# Side-chain edits to a minibinder against a bacterial bAvd-like domain-containing protein

The starting design was a helical minibinder of 94 residues that rested its second and fourth helices against a mostly helical patch of the target, a bacterial bAvd-like domain-containing protein. All structures and binding outcomes described here were computed predictions, and none was measured.

Target sequence: MLLKEKEAYRLWLPIHRDFPKVERFGIGQKIEQSFLDLLELTFASVYLAQEQKILMLSRSIAKLDNLKFFMQLAWESKLIPTEKYAVISGEFENIGQQLGSWRKGLLEKQKTLIP

Starting design: GDEEEDAEDDAQLEKDNGGPKPFRKARTAFMLVAQTLRGKRRAAGSDAALRKVRAIRAAARRVYREARRVRRDPRRTRRLYKRLAKLLDQARAL

The predicted pose of the binder on its target:
């Protein structure tokens, strides 16, 4: 999962570099910060106890949704070529599925410990 | 109606999770077309605009149905992905 987030970030770097200067420091910087926030939240969640891990994963999922929103906006604004947008969006779906499955698995484990 | 078809598309995408890489790319492209067209439908100000949205959705559904059928054939699936990517461009331009 964290590896998949790093791979998606590496796809983003050349996309960001190709933004026009104004947009690179505008929406491009917002996307960059959102990417780093996602990586940080997911990294932090690895070392947490199960209850805290569930909460941090929920924040990671919310940050991923924000990232997807701004990426879509950039694509709609023609800052990102359609095929590159499709590729990175596929990675976001993979990451979302892994985060969701991990959180669901923890919730189900928590549920079975309650008689 | 449009909302029922959207729900059908979402349910089908959920079922189709996984598979060979070319198919996963086609699935993602179809998902993006569906998402884009929902926004365009909500913003449509005329019957002509709605007809264009529905035409692209119908074309994308036909291409994706074929992609599902041939998902184990990487060459054919890649071609269908490219058609979905073109439909995605068309959806953006609406």
């Amino acid at each position: 999962m964290l590896l998949k987030e790093k791979e998606a970030y590496r796809l983003w770097l050349p996309i960001h570099r190709d933004f026009p200067k104004v947009e690179r420091f505008g929406i491009g910087q917002k996307i960059e910060q959102s990417f780093l926030d996602l990586l940080e939240l997911t990294f932090a969640s690895v070392y947490l106890a199960q209850e805290q891990k569930i909460l941090m994963l929920s924040r990671s999922i919310a940050k991923l949704d924000n990232l997807k929103f701004f990426m879509q906006l950039a694509w709609e604004s023609k800052l990102i070529p359609t095929e590159k947008y499709a590729v990175i969006s596929g990675e976001f779906e993979n990451i979302g599925q892994q985060l969701g499955s991990w959180r669901k698995g923890l919730l189900e484990k928590q549920k079975t410990l309650i008689p | 109606g449009d909302e029922e078809e959207d729900a059908e598309d979402d349910a089908q995408l959920e079922k189709d999770n996984g598979g060979p890489k070319p198919f996963r790319k086609a699935r993602t492209a179809f998902m993006l077309v569906a998402q884009t067209l929902r926004g365009k439908r909500r913003a449509a100000g005329s019957d002509a605009a709605l007809r264009k949205v529905r035409a692209i959705r119908a074309a994308a559904r036909r291409v994706y149905r074929e992609a599902r059928r041939v998902r184990r054939d990487p060459r054919r699936t890649r071609r269908l992905y490219k058609r979905l990517a073109k439909l995605l461009d068309q959806a953006r331009a609406l």

On binder helix 2, Thr28 lay against target Ser89 and Gly90, Met31 against Glu93, Leu32 against Tyr85, Ala86 and Ser89, and Thr36 against Trp75. On helix 4, Lys82 formed a salt bridge with target Glu83, while Leu88, Asp89 and Arg92 together covered target Trp75, Glu76 and Thr82. Asn17, in a binder loop, hydrogen-bonded to target Gln97. Each step edited the best binder so far, called the baseline, and was compared with it.

## Step 1: Asn for Ala93

In our computational screen, asparagine in place of Ala93 was predicted to strengthen binding. Alanine had made no lasting contact from the end of helix 4, whereas the amide hydrogen-bonded to target Lys78. Neighbouring Arg92 also gained packing against that lysine and a bond to the target Ile80 backbone, suggesting a better-anchored helix end. The edit was kept.

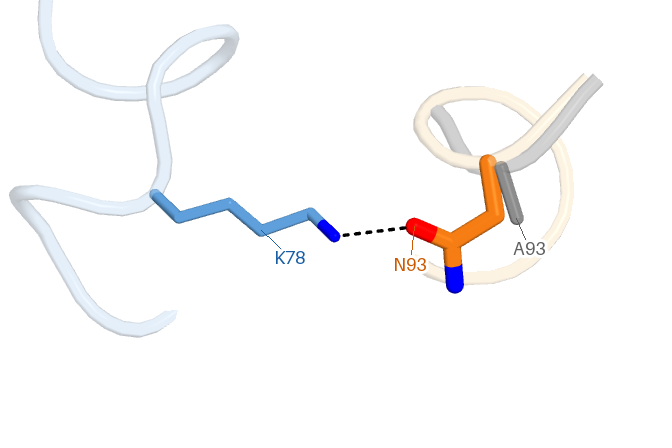
Asparagine (orange) in place of Ala93 (gray), with target Lys78 (blue). Here and below, any dashes link polar atoms that lie close in one sampled model; a bond that most other predictions lack is treated as absent in the text.

## Step 2: Tyr for Arg92

Tyrosine in place of Arg92 gave a far worse predicted binder. From helix 4, arginine had hydrogen-bonded to target Thr82 and the backbones of Trp75 and Ile80, while lying against Trp75, Glu76 and Lys78. The variant could not be placed reliably, perhaps because one hydroxyl cannot replace arginine's several hydrogen-bond donors. Arg92 stayed.

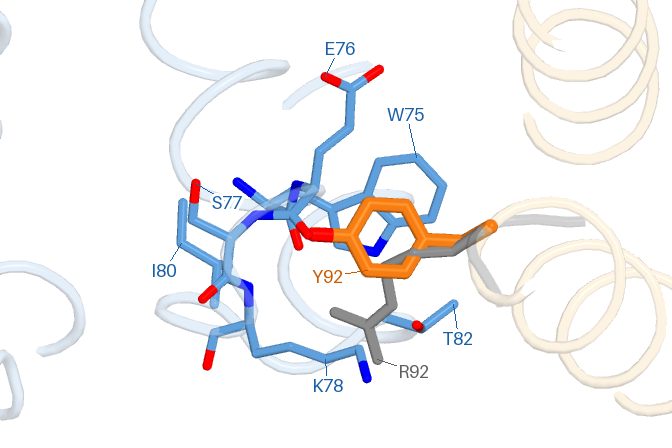
Tyrosine in place of Arg92, overlaid on the baseline pose, with target Trp75, Glu76, Lys78, Ile80 and Thr82.

## Step 3: Glu for Lys21, Arg for Asp47, Asp for Asn93

Glutamate in place of Lys21, arginine in place of Asp47 and aspartate in place of Asn93 were a probable wash in the prediction. Positions 21 and 47, on helices 2 and 3, had no stable target contact before or after. Asp93 formed a salt bridge with target Lys78, but Arg92 lost its bonds to target Ile80 and Thr82, possibly offsetting it. None was kept.

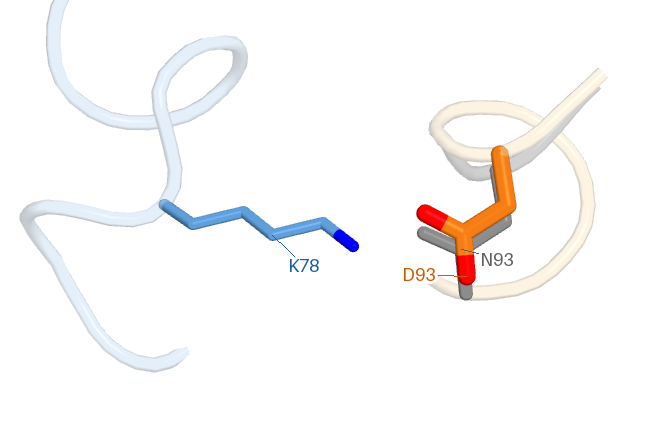
Aspartate in place of Asn93, with target Lys78.

## Step 4: Arg for Asn17

The binder bearing arginine in place of Asn17 was predicted to engage the target about as tightly as the baseline. The longer loop residue preserved the hydrogen bond to target Gln97 and also packed against it, without evident benefit. Asn17 was retained.

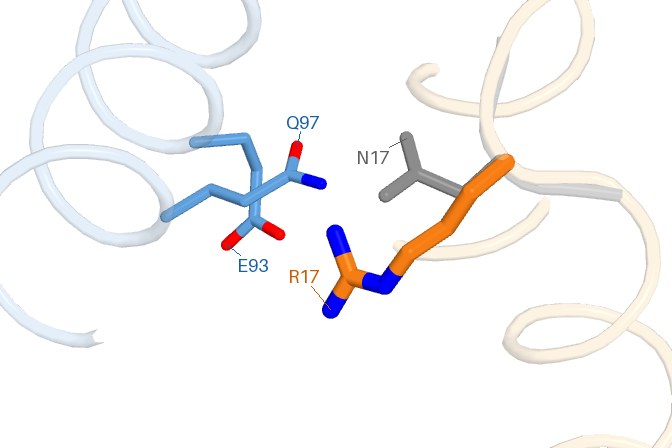
Arginine in place of Asn17, with target Glu93 and Gln97.

## Step 5: Leu for Ala49, Arg for Lys52, Trp for Tyr81

With leucine in place of Ala49, arginine in place of Lys52 and tryptophan in place of Tyr81, the binder was predicted to outperform the baseline. Positions 49 and 52, on helix 3, held no steady contact in either form. On helix 4, tyrosine had only grazed target Glu83, Ala86 and Val87, whereas the larger indole settled against Glu83 and Val87. Trp81 was a plausible contributor, although no variant isolated it. All three were carried forward.

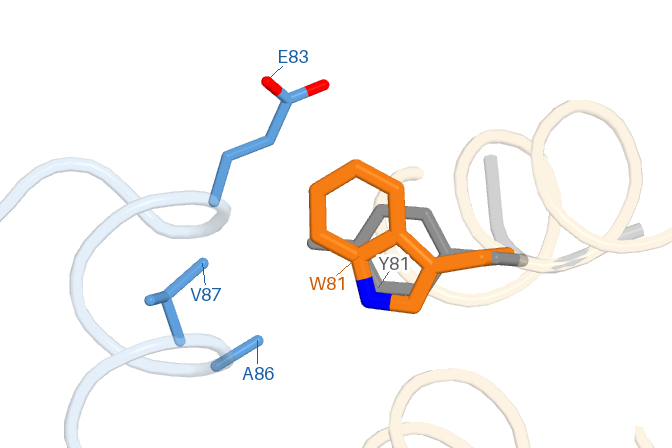
Tryptophan in place of Tyr81, with target Glu83, Ala86 and Val87.

## Step 6: Leu for Ala85

The predicted affinity conferred by leucine in place of Ala85 exceeded that of the baseline. Alanine on helix 4 had scarcely reached target Thr82 and Glu83. Leucine packed against Glu83, probably filling spare room beside that residue's nonpolar stem. Although Trp81 lost its contact with target Val87, Leu85 joined the baseline.

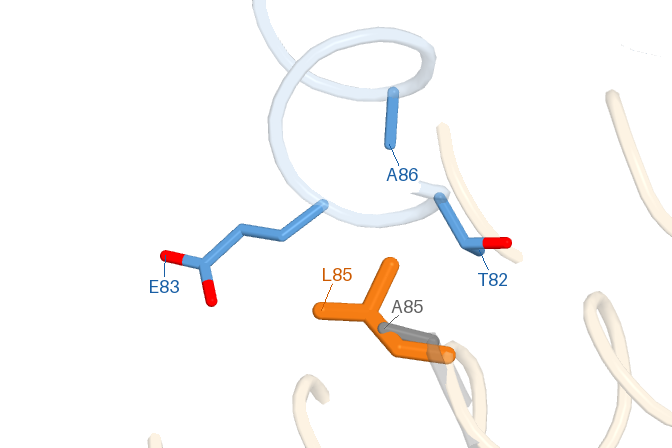
Leucine in place of Ala85, with target Thr82, Glu83 and Ala86.

## Step 7: Tyr for Arg92

On the updated baseline, tyrosine in place of Arg92 was predicted to weaken binding greatly. The ring lay against target Trp75, Glu76 and Lys78, and tyrosine bonded to the Glu76 backbone. However, arginine's hydrogen bonds were gone, as was the bond from Asn93 to target Lys78. Similar packing apparently could not replace that polar network, and the edit was dropped.

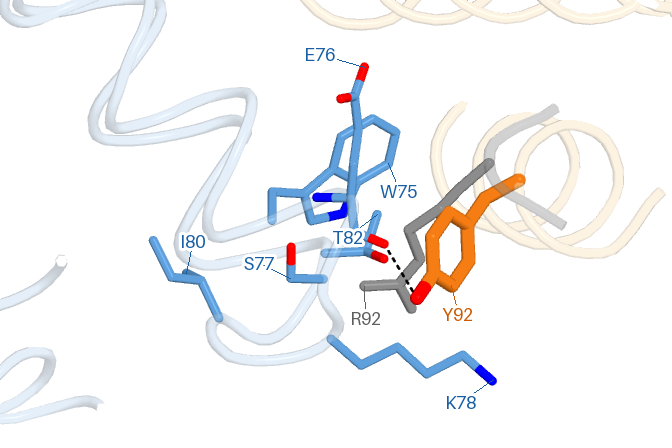
Tyrosine in place of Arg92, with target Trp75, Glu76, Lys78, Ile80 and Thr82.

## Step 8: Glu for Leu85

Glutamate in place of Leu85 made a much poorer predicted binder, with no dependable bound arrangement. Leucine had rested on target Glu83, so the edit probably brought two negative charges together while removing nonpolar packing. Leu85 stayed.

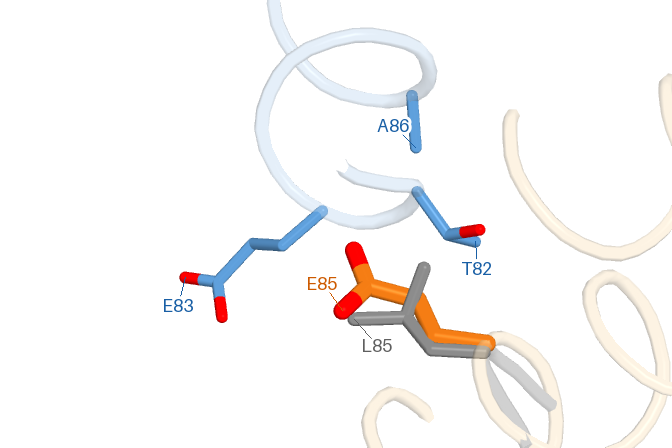
Glutamate in place of Leu85, overlaid on the baseline pose, with target Thr82, Glu83 and Ala86.

## Step 9: Gln for Asp89

Glutamine in place of Asp89 was computed to be a probable wash on this target. Like aspartate, it packed against and hydrogen-bonded to target Thr82 from helix 4, so a charge seemed unnecessary here. The bonds from Arg92 to target Thr82 and from Asn93 to target Lys78 disappeared at no clear cost. The baseline was unchanged.

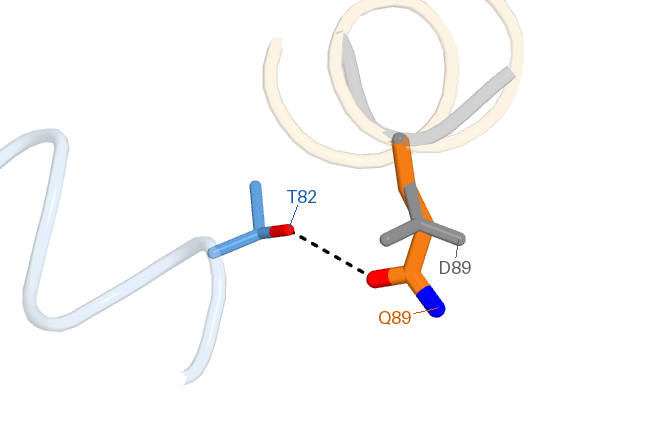
Glutamine in place of Asp89, with target Thr82.

## Step 10: Phe for Leu85, Val for Leu88, Asn for Asp89

The binder bearing phenylalanine in place of Leu85, valine in place of Leu88 and asparagine in place of Asp89 was predicted to engage far less tightly than the baseline. Phe85 spread beyond target Glu83 to Thr82 and Ala86, Val88 still met target Trp75 and Thr82, and Asn89 kept only the hydrogen bond to Thr82. Further away, Thr28 shifted from target Ser89 and Gly90 to Ala86, and Asn17 released target Gln97. Reshaping helix 4 may have displaced the binder, but no single edit could be blamed. None was kept.

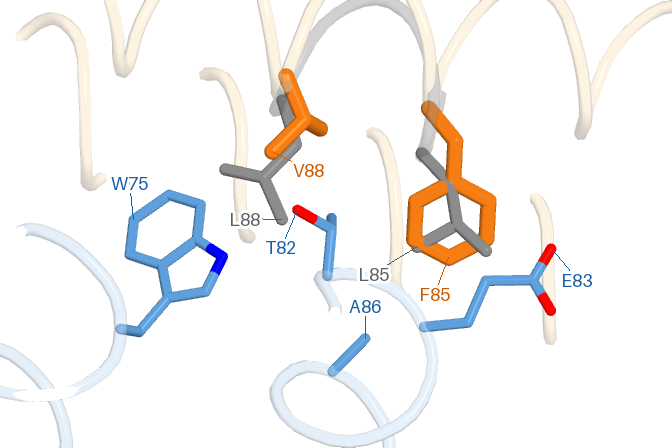
Phenylalanine in place of Leu85 and valine in place of Leu88, with target Trp75, Thr82, Glu83 and Ala86.

## Step 11: Trp for Leu88

With tryptophan in place of Leu88, the binder was predicted to fall far below the baseline. Leucine had fitted against target Trp75 and Thr82, and the variant had no reliable placement. The indole was probably too bulky for that space, and Leu88 was retained.

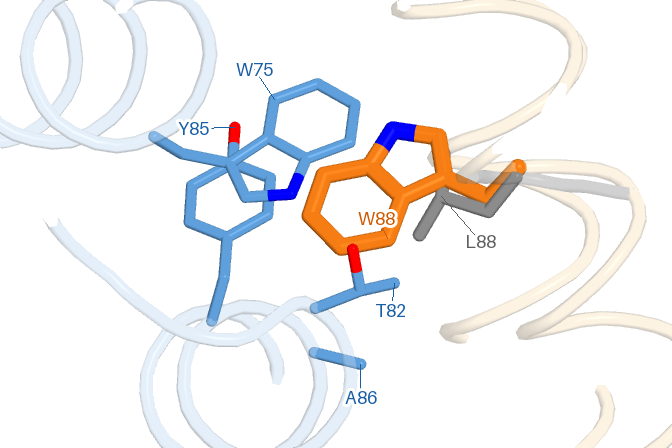
Tryptophan in place of Leu88, overlaid on the baseline pose, with target Trp75, Thr82, Tyr85 and Ala86.

## Step 12: Gln for Met31, Met for Leu88, Gln for Asp89

The predicted affinity with glutamine in place of Met31, methionine in place of Leu88 and glutamine in place of Asp89 trailed that of the baseline. Met88 additionally reached target Tyr85 and Ala86, but Gln31 lost contact with target Glu93, and Gln89 bonded to target Thr82 without packing. Arg92 lost its bonds to target Ile80 and Thr82, and Asn93 its bond to Lys78. Since Gln89 alone had been neutral, the other edits or the combination were likely responsible. All were discarded.

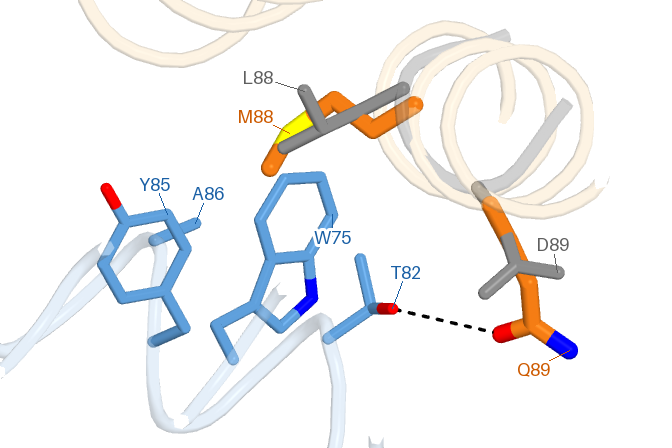
Methionine in place of Leu88 and glutamine in place of Asp89, with target Trp75, Thr82, Tyr85 and Ala86.

## Step 13: Tyr for Thr36

In our screen, tyrosine in place of Thr36 was predicted to leave binding essentially unchanged. Threonine on helix 2 had touched only target Trp75, while tyrosine added packing with Gln72 and Glu76 and a hydrogen bond to Glu76. Thr28 meanwhile lost target Ser89, which may have cancelled any gain. Thr36 stayed.

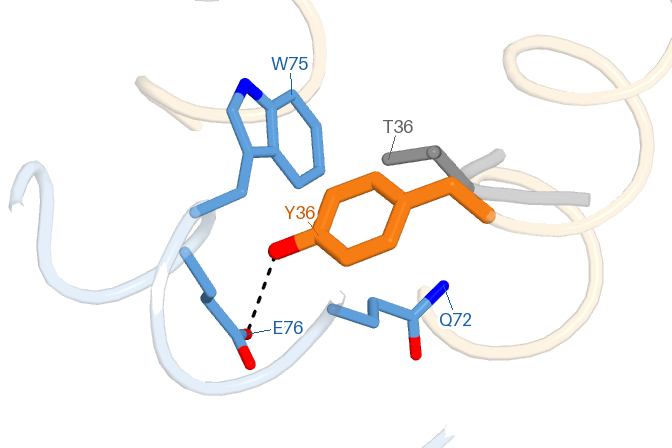
Tyrosine in place of Thr36, with target Gln72, Trp75 and Glu76.

## Step 14: Ser for Thr28

Serine in place of Thr28 yielded a worse predicted binder. Threonine had packed against target Ser89 and Gly90, whereas serine merely brushed Gly90. Because glycine offers no side chain, the binder probably needed threonine's extra methyl group, or comparable bulk, to reach this surface. The edit was dropped.

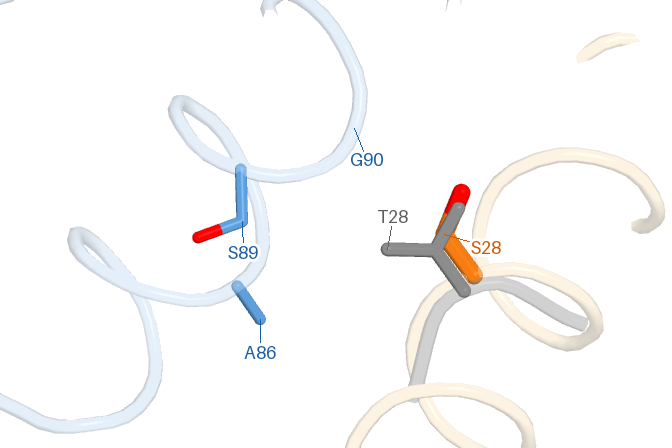
Serine in place of Thr28, with target Ala86, Ser89 and Gly90.

## Step 15: Ala for Leu32, Asn for Leu85, His for Arg92

Alanine in place of Leu32, asparagine in place of Leu85 and histidine in place of Arg92 amounted to a severe predicted impairment. No trustworthy complex emerged. The edits removed the leucine facing target Tyr85, Ala86 and Ser89, the leucine facing Glu83, and the hydrogen-bonding arginine. Their separate effects could not be resolved, and none was kept.

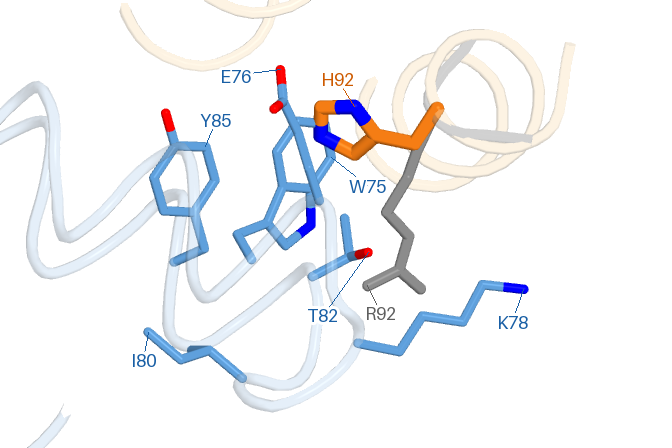
Histidine in place of Arg92, overlaid on the baseline pose, with target Trp75, Glu76, Lys78, Ile80 and Thr82.

## Step 16: Asp for Asn93

The binder bearing only aspartate in place of Asn93 was expected to engage about as tightly as the baseline. As in step 3, the hydrogen bond to target Lys78 became a salt bridge while Arg92 lost its bonds to target Ile80 and Thr82, tying that exchange to Asp93 itself. Asn93 remained.

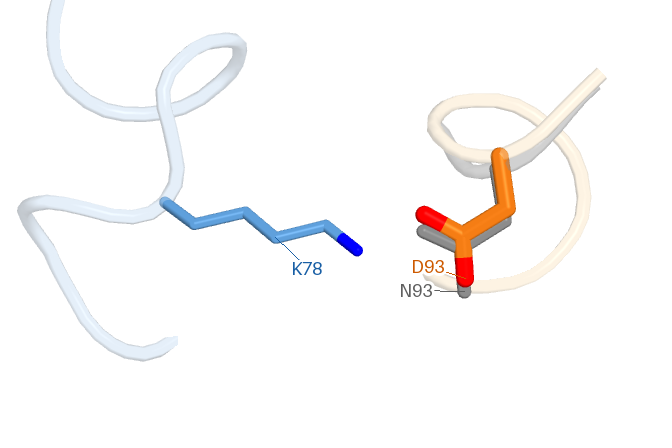
Aspartate in place of Asn93, with target Lys78.

## Step 17: Tyr for Thr28, Arg for Met31, Phe for Trp81

With tyrosine in place of Thr28, arginine in place of Met31 and phenylalanine in place of Trp81, the binder was predicted to underperform the baseline. Tyr28 added hydrogen bonds to target Ser89 and packing with Glu93, and Arg31 formed a salt bridge with that glutamate. The smaller Phe81, however, hardly reached target Glu83. Asn17, Leu32 and Arg92 also lost contacts with target Gln97, Ser89 and Thr82, respectively. These scattered losses apparently outweighed the new polar bonds, and the set was discarded.

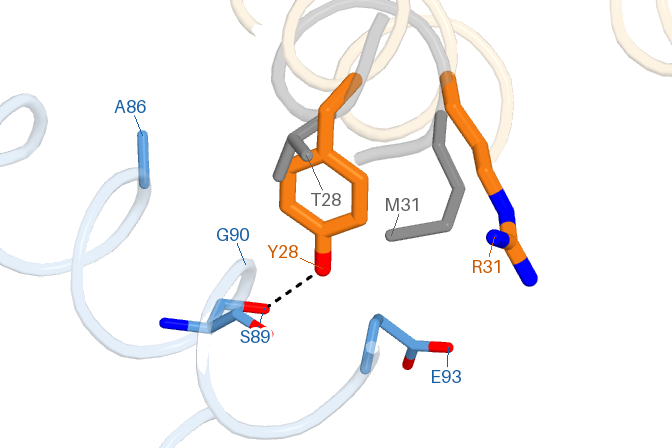
Tyrosine in place of Thr28 and arginine in place of Met31, with target Ser89, Gly90 and Glu93.

## Step 18: Ala for Glu8, Glu for Asp9, Ile for Thr28

The predicted affinity with alanine in place of Glu8, glutamate in place of Asp9 and isoleucine in place of Thr28 roughly equalled that of the baseline. The two helix 1 positions made no persistent target contact in either form. Isoleucine, branched like threonine, kept target Gly90 and exchanged Ser89 for Glu93, suggesting that bulk mattered more than the hydroxyl. The baseline stood.

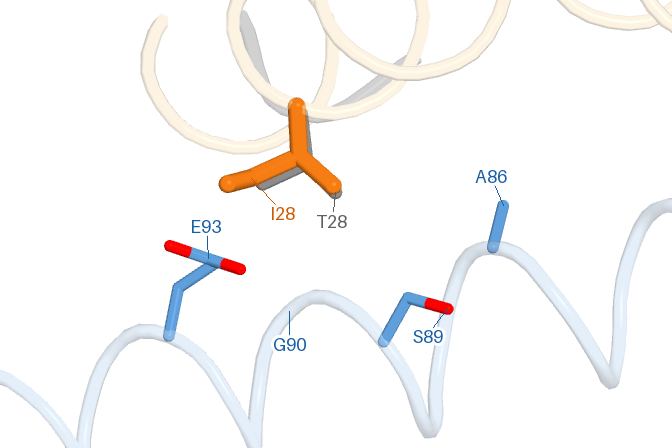
Isoleucine in place of Thr28, with target Ser89, Gly90 and Glu93.

## Step 19: Glu for Lys21, Ala for Pro74, Asp for Asn93

Glutamate in place of Lys21, alanine in place of Pro74 and aspartate in place of Asn93 were predicted to leave binding about the same. Neither position 21 nor position 74, on helix 4, steadily touched the target before or after. Asp93 again paired with target Lys78 at the expense of the Arg92 bonds to target Ile80 and Thr82. None was kept.

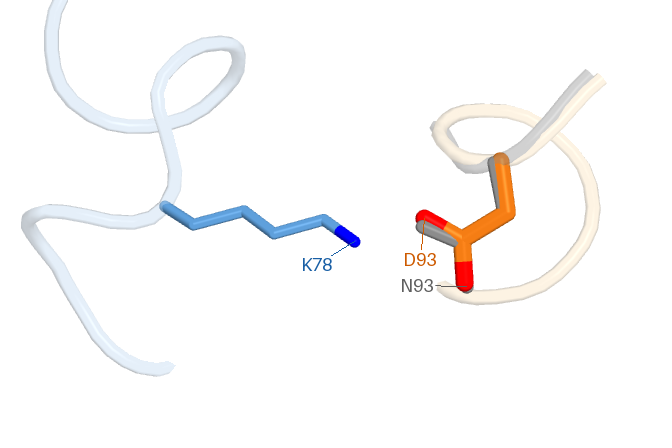
Aspartate in place of Asn93, with target Lys78.

## The final design and what the predictions favored

The best design carried Leu49, Arg52, Trp81, Leu85 and Asn93 from steps 1, 5 and 6. It was predicted to bind far better than the start, with a confidently modelled interface.

Final design: GDEEEDAEDDAQLEKDNGGPKPFRKARTAFMLVAQTLRGKRRAAGSDALLRRVRAIRAAARRVYREARRVRRDPRRTRRLWKRLLKLLDQARNL

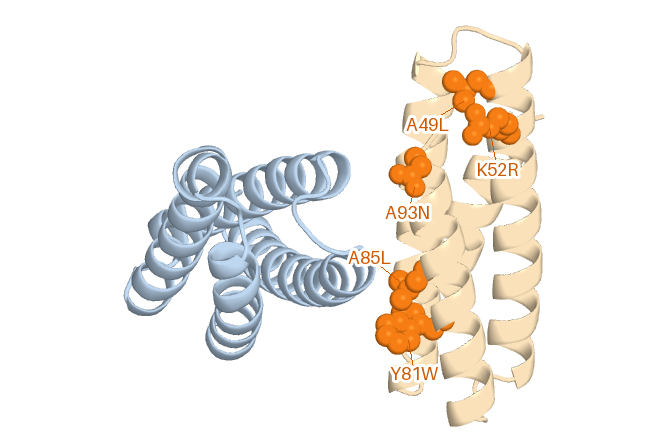
The final complex, with the target pale blue, the binder pale orange and side chains that differ from the start as orange spheres.

On helix 4, the predictions favored arginine at 92, hydrogen-bonded to the target backbone, and asparagine or aspartate at 93, facing target Lys78. They favored leucine at 88 against target Trp75 and Thr82, and leucine at 85 against target Glu83, probably helped by tryptophan at 81. Position 89 accepted aspartate or glutamine as a partner for target Thr82.

On helix 2, they favored a branched side chain such as threonine or isoleucine at 28, over target Gly90. Nonpolar Met31 and Leu32 appeared worth keeping, although each was replaced only alongside other edits. Enlarging positions 17 and 36 brought no predicted gain.

The edits to avoid were tyrosine at 92, glutamate at 85, tryptophan at 88 and serine at 28. Overall, the predictions favored side chains sized to fit this surface, and added contacts often brought no benefit when existing ones were lost.